# Designing a minibinder against a DUF4259 protein

The target is a DUF4259 domain-containing protein from Bacteroidota. Its binding site combines loops bearing aromatic side chains with helices rich in charged residues. The binder is a helical, 86-residue miniprotein. All structures and binding outcomes here are computed predictions, not measurements.

Target sequence: MGTWGTAIKDNDTFADIYSEFFEHYDKGASPQEISKKLFEDNKELINKSDDSSNFWFAIALAQWETKSLDNKVFSIVENIILTEKDLQSWRELGADEDDIKKRKTVLEKFLAKLKTKKAKAKPRKKAKNIKPIFETGDCICFKLKNGNYGGALVLSTNLDPKFGLNLIASTTINQTTKPTINDFKNADVLICSFANWKNNPKITWYFPPLPKNNPPSFEVIGKIEIEINYESKETRSNVYKFHPSFSGGWDQIIEAVNMQIEHEKANSLPKNRLKISQVTKKRKWWNIS

Starting binder: METREEKIEELEWFMKNLEFATEHLKRLSKKIKEGEKNKYYRIWHGDYKFVARELLEKITKLYRKLGMNEEAREISKYVKEEVLPL

Modelled complex:
């Protein structure tokens, strides 16, 4: 339940703290700066007795691996191990004596490791930042199953630069000619009701496509100014109003349109409407009424 | 440095998106069980499981930073037992 084995690394808290330490370390922060930040950010975790030991184990290992084990951190970990505080927590959570024995051996080996000198600090790894495929404002054109042209509009990029996300609105464009910039400006956001999608606007944060998959024949035909900053905290609250989802499947940009077209042949059109201008332009004083 | 209030707002945003991913999984699972032949229902089902796992990781990390380990355990159990098997 957040612990999956007796090894020092076999729990969620250790994994979170250790990973976060090296995310900052790999960006060039000193172990001392990182440790101070983690102490400040995790005060409430540290104060919870049933999981605070794993925080200290993670910090101690990360510091040791970077040749920066602080004497106070070592003393805290040594005390936890020698007083069997961590083992007591395991017993209180219902661990059997076989698991307790295994954990005890793990902790003894860990303490012995911390007493040794690390010859070289673990090297810093270069972070992989994934570049979003499209740019904010891109008007994307593609072929629909019926042979017509469809379109989607890129509203934002980089909600999380680690993943290279694009926020994309699929539109109701469905026409025999390649759409123009003006066609995008006057379009509606696709409203999905197939598979009981409850008339949701198709505005989705897409994780980057798999590199080995050539995207479908997406063509950027131009760009529209996006006046709304979808990365801001204020806009994030407004995005709840539209309920955007996350998706790993870039085929949805096209296939949601195909599926909604088929759905509408046998079912009522969605009654709600959302114009592209409503998701691109800031509200003006003359439009408030 | 994120404030406690900023962590709570981000947590609420991820929780809402987990709810949406779960609804999508339910709808897709139903269509697959009904014999729907469109391959994208199975592909999208896999995509929303991926999204649910990513959201769970973000949610549980925030709960633990807030000292809310019981809530992190509860949501992890819920997602693993009620969402991912959909």

Each mutant is made from, and compared with, the working design, meaning the best design so far. Target residues are labelled as such, and all others belong to the binder.

## The central face and its flank

True or false: L55Y is expected to outperform the working design in binding the target.

Prediction: False, it underperforms by a wide margin. L55, in the second helix, rests against target F246. With tyrosine there, the binder has no reliable placement, so new contacts cannot be read. The larger, hydroxyl-bearing ring may not fit where leucine does.

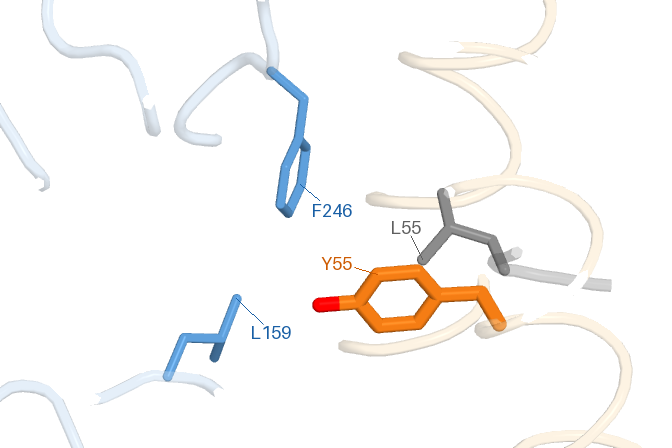
L55Y beside target L159 and F246, with the old side chain in gray, the new one in orange and target residues in blue. Throughout, dashed lines are the polar contacts of just the one model drawn; a bond that most other predictions lack is treated as absent in the text.

Can Y40I be regarded as beneficial for modelled engagement of the target?

Prediction: No, it is detrimental. Y40, early in the second helix, lies against target D251, E255 and M259, while the mutant's position on the target is uncertain. Isoleucine lacks the broad ring and polar tip that probably suit this partly acidic surface.

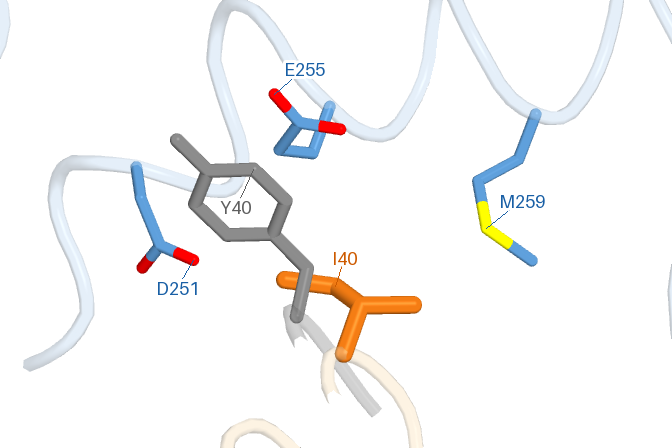
Y40I beside target D251, E255 and M259.

Should L55R be considered a predicted gain-of-binding mutant?

Prediction: No, it loses a great deal of binding. Arginine replaces the leucine touching target F246, and again no dependable complex emerges. Together with L55Y, this suggests a need for a compact, nonpolar side chain.

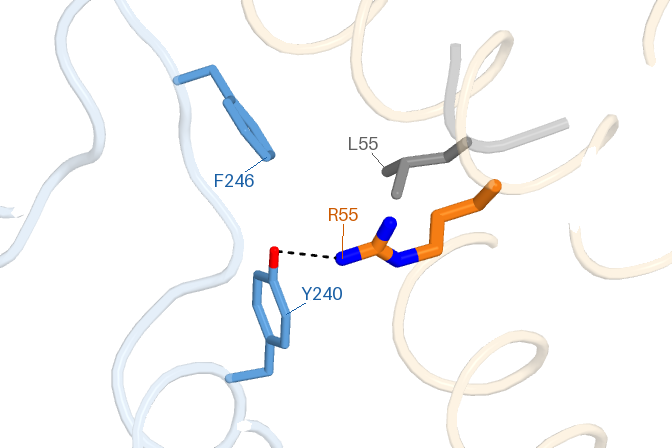
L55R beside target Y240 and F246.

Is N17L expected to bind less or more avidly than the working design?

Prediction: Less avidly. N17 meets target F246 from the first helix. Leucine is similar in size but lacks the amide's capacity for hydrogen bonds, which may matter here. The mutant's placement is too uncertain to confirm that.

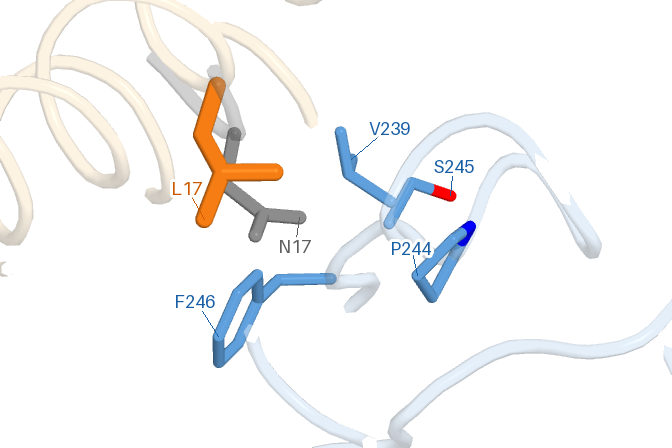
N17L beside target V239, P244, S245 and F246.

Is the W13F version predicted to be a better binder than the working design?

Prediction: No, they are about on par. W13, in the first helix, touches target L159, R236 and F246. Phenylalanine gives up target L159 but keeps the others, so a smaller aromatic ring seems sufficient. The working design retains W13.

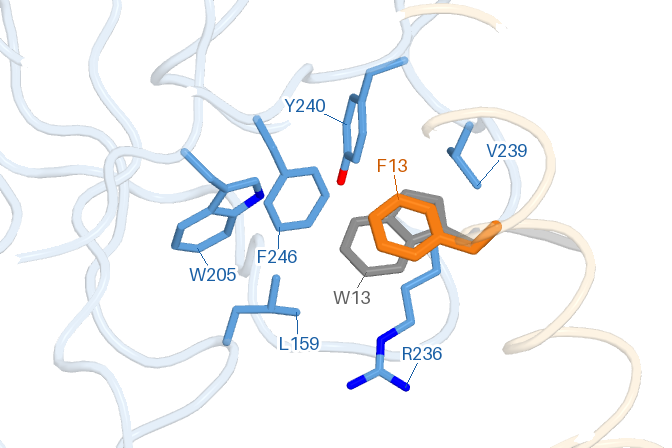
W13F among target residues including L159, R236 and F246.

True or false: N38V/D47H/K77W is expected to bind better than the working design.

Prediction: False, it does far worse. Before the swaps, loop residue N38 only grazes target M259, and K77 in the third helix has no lasting target contact. D47, in the second helix, sits against target G248 and hydrogen-bonds to the backbone of target G249. The mutant cannot be placed reliably. Losing the aspartate is a plausible cause, but no swap is tested alone.

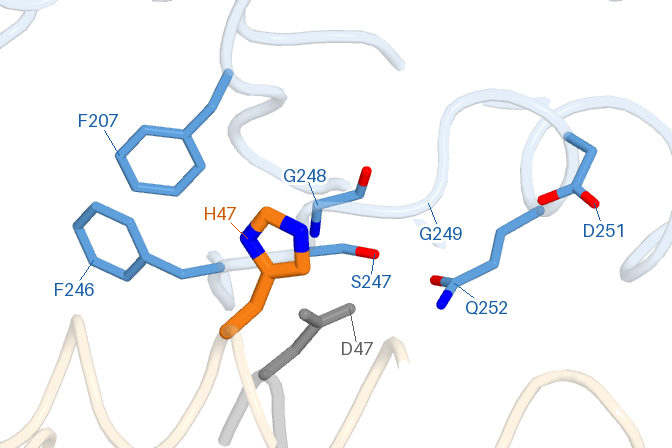
D47H beside target residues including S247, G248, G249 and D251.

## The loop around target W197

Can R27F be regarded as beneficial for modelled engagement of the target?

Prediction: Yes, it is highly beneficial. R27, in the first helix, lies along target N196, W197 and K198 and hydrogen-bonds to the backbone of target N196. It also brings a positive charge close to that of target K198. F27 instead settles against target A195 and N196, and relief of the repulsion plausibly outweighs the lost hydrogen bond.

Elsewhere, N17 gains a hydrogen bond to the backbone of target P244, and F20 shifts from target H243 to target W197. R4 loses its salt bridge with target E44, and W44 its contact with target F194. R27F joins the working design.

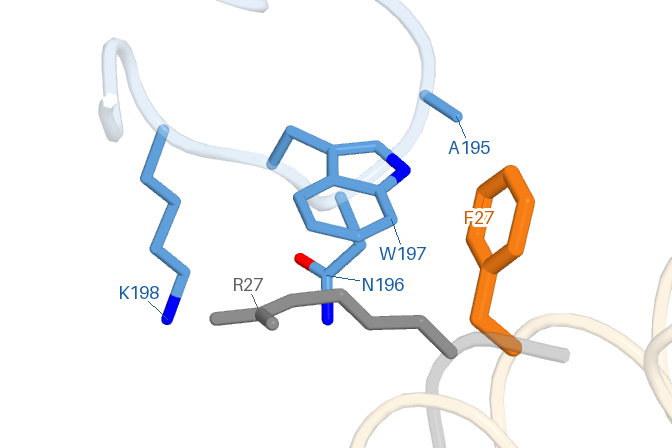
R27F beside target A195, N196, W197 and K198.

Should H24S be considered a predicted gain-of-binding mutant?

Prediction: No, it loses binding. H24, one helical turn from F27, presses against target N196 and W197. Serine hydrogen-bonds to target N196 but gives up that packing. F27 also loses touch with target N196, and D47 with target S247. Covering the loop with a ring appears to be worth more than the new bond.

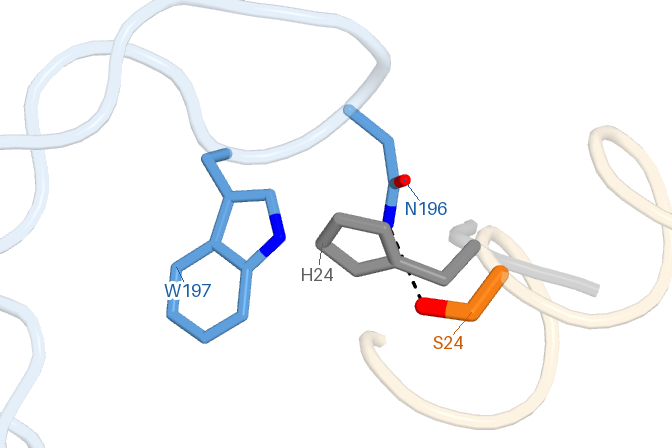
H24S beside target N196 and W197.

## The binder's N-terminal region

Is W13D expected to bind less or more avidly than the working design?

Prediction: Far less avidly. In the current working design, W13 nestles against target W205, R236 and F246. Aspartate trades all of this for a hydrogen bond to target H243. Since phenylalanine is tolerated, the likely requirement is a broad hydrophobic face, which a short, charged side chain cannot supply.

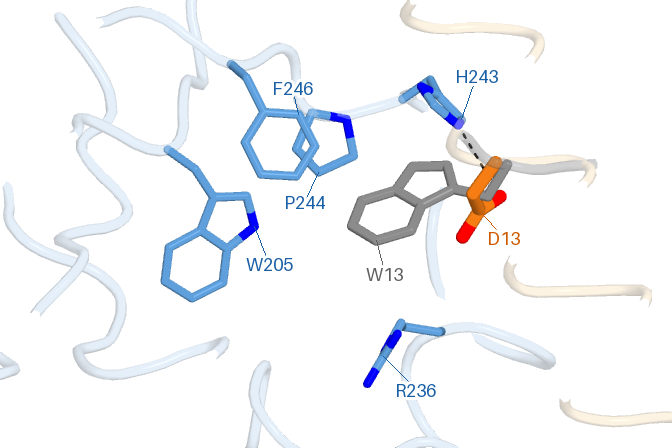
W13D among target W205, R236, H243, P244 and F246.

Is the M1S version predicted to be a better binder than the working design?

Prediction: No, it is a poorer binder. M1, at the tip of the chain, leans on target E40, whereas serine hydrogen-bonds to it. E2 adds a backbone hydrogen bond with target D41, and R4 comes against target E44. These apparent gains do not explain the decline.

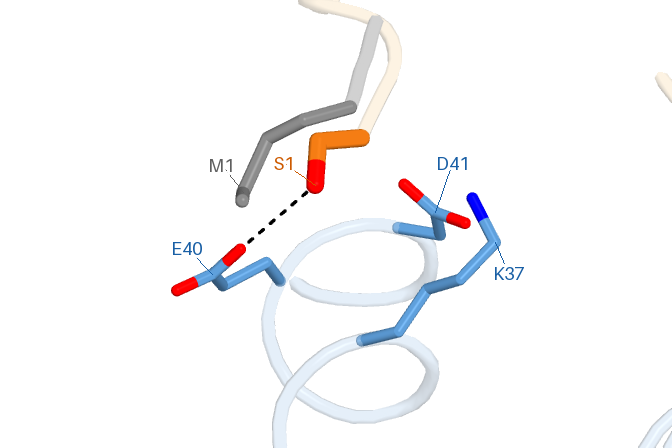
M1S beside target K37, E40 and D41.

## The second helix and the interface rim

True or false: Y40K is expected to outperform the working design in binding the target.

Prediction: False, it falls far behind. Y40 here contacts target D251 and E255. Lysine keeps only the latter, forming a salt bridge with it. Among other shifts, D47 loses its hydrogen bond to target S247. Since isoleucine also does worse, tyrosine's shape probably offers something that neither hydrophobicity nor complementary charge replaces.

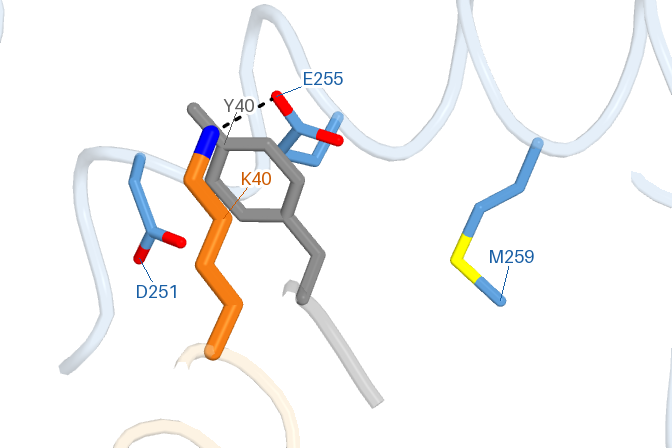
Y40K beside target D251, E255 and M259.

Can E54Y be regarded as beneficial for modelled engagement of the target?

Prediction: Yes, it is beneficial. E54, in the second helix, touches target F207. Tyrosine keeps that contact, reaches target F163 and F246, and hydrogen-bonds to target D160. A ring with a hydroxyl likely suits this aromatic patch and its acidic edge better than a negative charge does. Other changes include a new salt bridge from E2 to target R236 and the loss of D47's contacts with target S247. E54Y is carried forward alongside R27F.

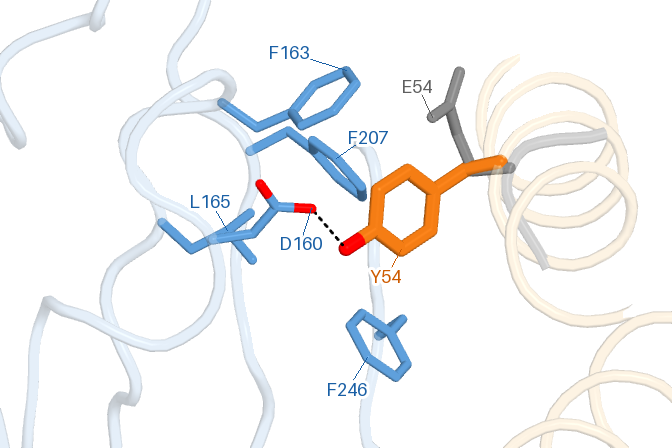
E54Y among target D160, F163, L165, F207 and F246.

Should R64V be considered a predicted gain-of-binding mutant?

Prediction: No, the effect is roughly neutral. R64, late in the second helix, forms salt bridges with target D12 and D16, while valine makes no persistent contact. The bridges may contribute little because water competes for charges at the rim. The working design keeps R64.

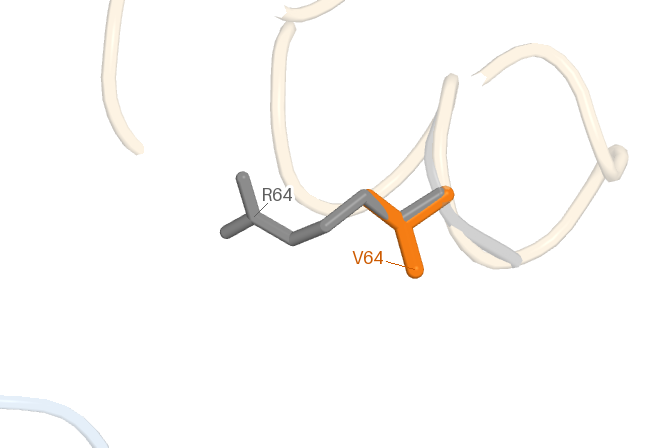
R64V, with the old binder laid onto the new pose and no target residue close enough to draw.

Is M1S/F20I/N69T expected to bind less or more avidly than the working design?

Prediction: More avidly. S1 touches target E40, as M1 does. In the first helix, F20 lies against target W197 and P244, whereas I20 merely brushes target S245. In the third helix, N69 hydrogen-bonds to target S49 and D51, whereas T69 only skims target D50 and D51.

Meanwhile, E2 moves its salt bridge from target R236 to target K233 and gains a backbone hydrogen bond with target D41. E10 also pairs with target K233. This rearrangement may help, but no single swap can take the credit, and M1S alone is detrimental in an earlier working design. All three swaps are kept.

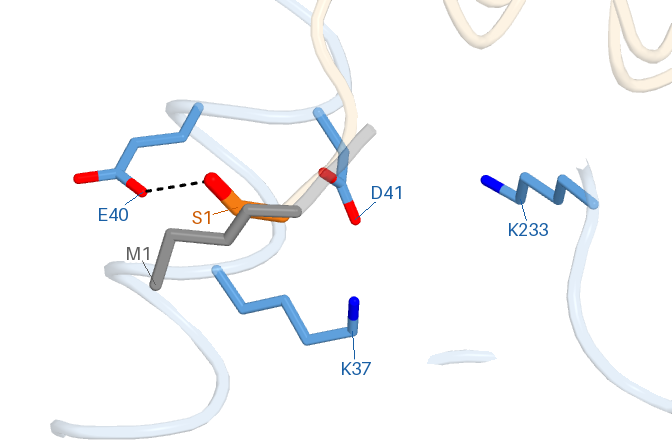
M1S beside target K37, E40, D41 and K233.

## The whole interface

The best design overall carries M1S/F20I/R27F/E54Y/N69T. Its interface is modelled with confidence, and it is predicted to bind far better than the starting binder.

Final binder: SETREEKIEELEWFMKNLEIATEHLKFLSKKIKEGEKNKYYRIWHGDYKFVARYLLEKITKLYRKLGMTEEAREISKYVKEEVLPL

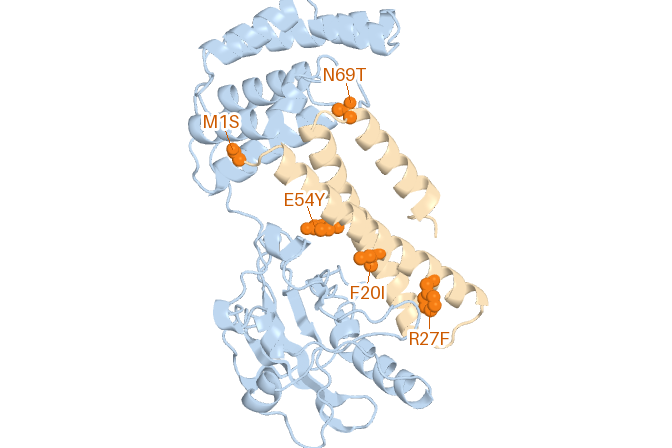
The final complex, with the target in pale blue, the binder in pale orange and side chains that differ from the start as orange spheres.

## What this target wants from a binder

The predictions favor surrounding target F246 with an aromatic ring at binder position 13, asparagine at 17, leucine at 55 and tyrosine at 54, which also reaches target D160. Along the target loop from A195 to W197, they favor histidine at binder position 24 and phenylalanine at 27. Against target D251 and E255, they favor tyrosine at binder position 40.

W44, D47, Y48, F50 and V51 fill out the modelled interface, although none is tested alone. At the rim, the salt bridges of R64 appear dispensable, while S1, I20 and T69 are favored only as a set.

The predictions argue against bulk or charge at binder position 55, a short acidic side chain at 13, and a positive charge near target K198. They also discourage trading a well-seated ring at binder position 13, 24 or 40 for a lone hydrogen bond or salt bridge.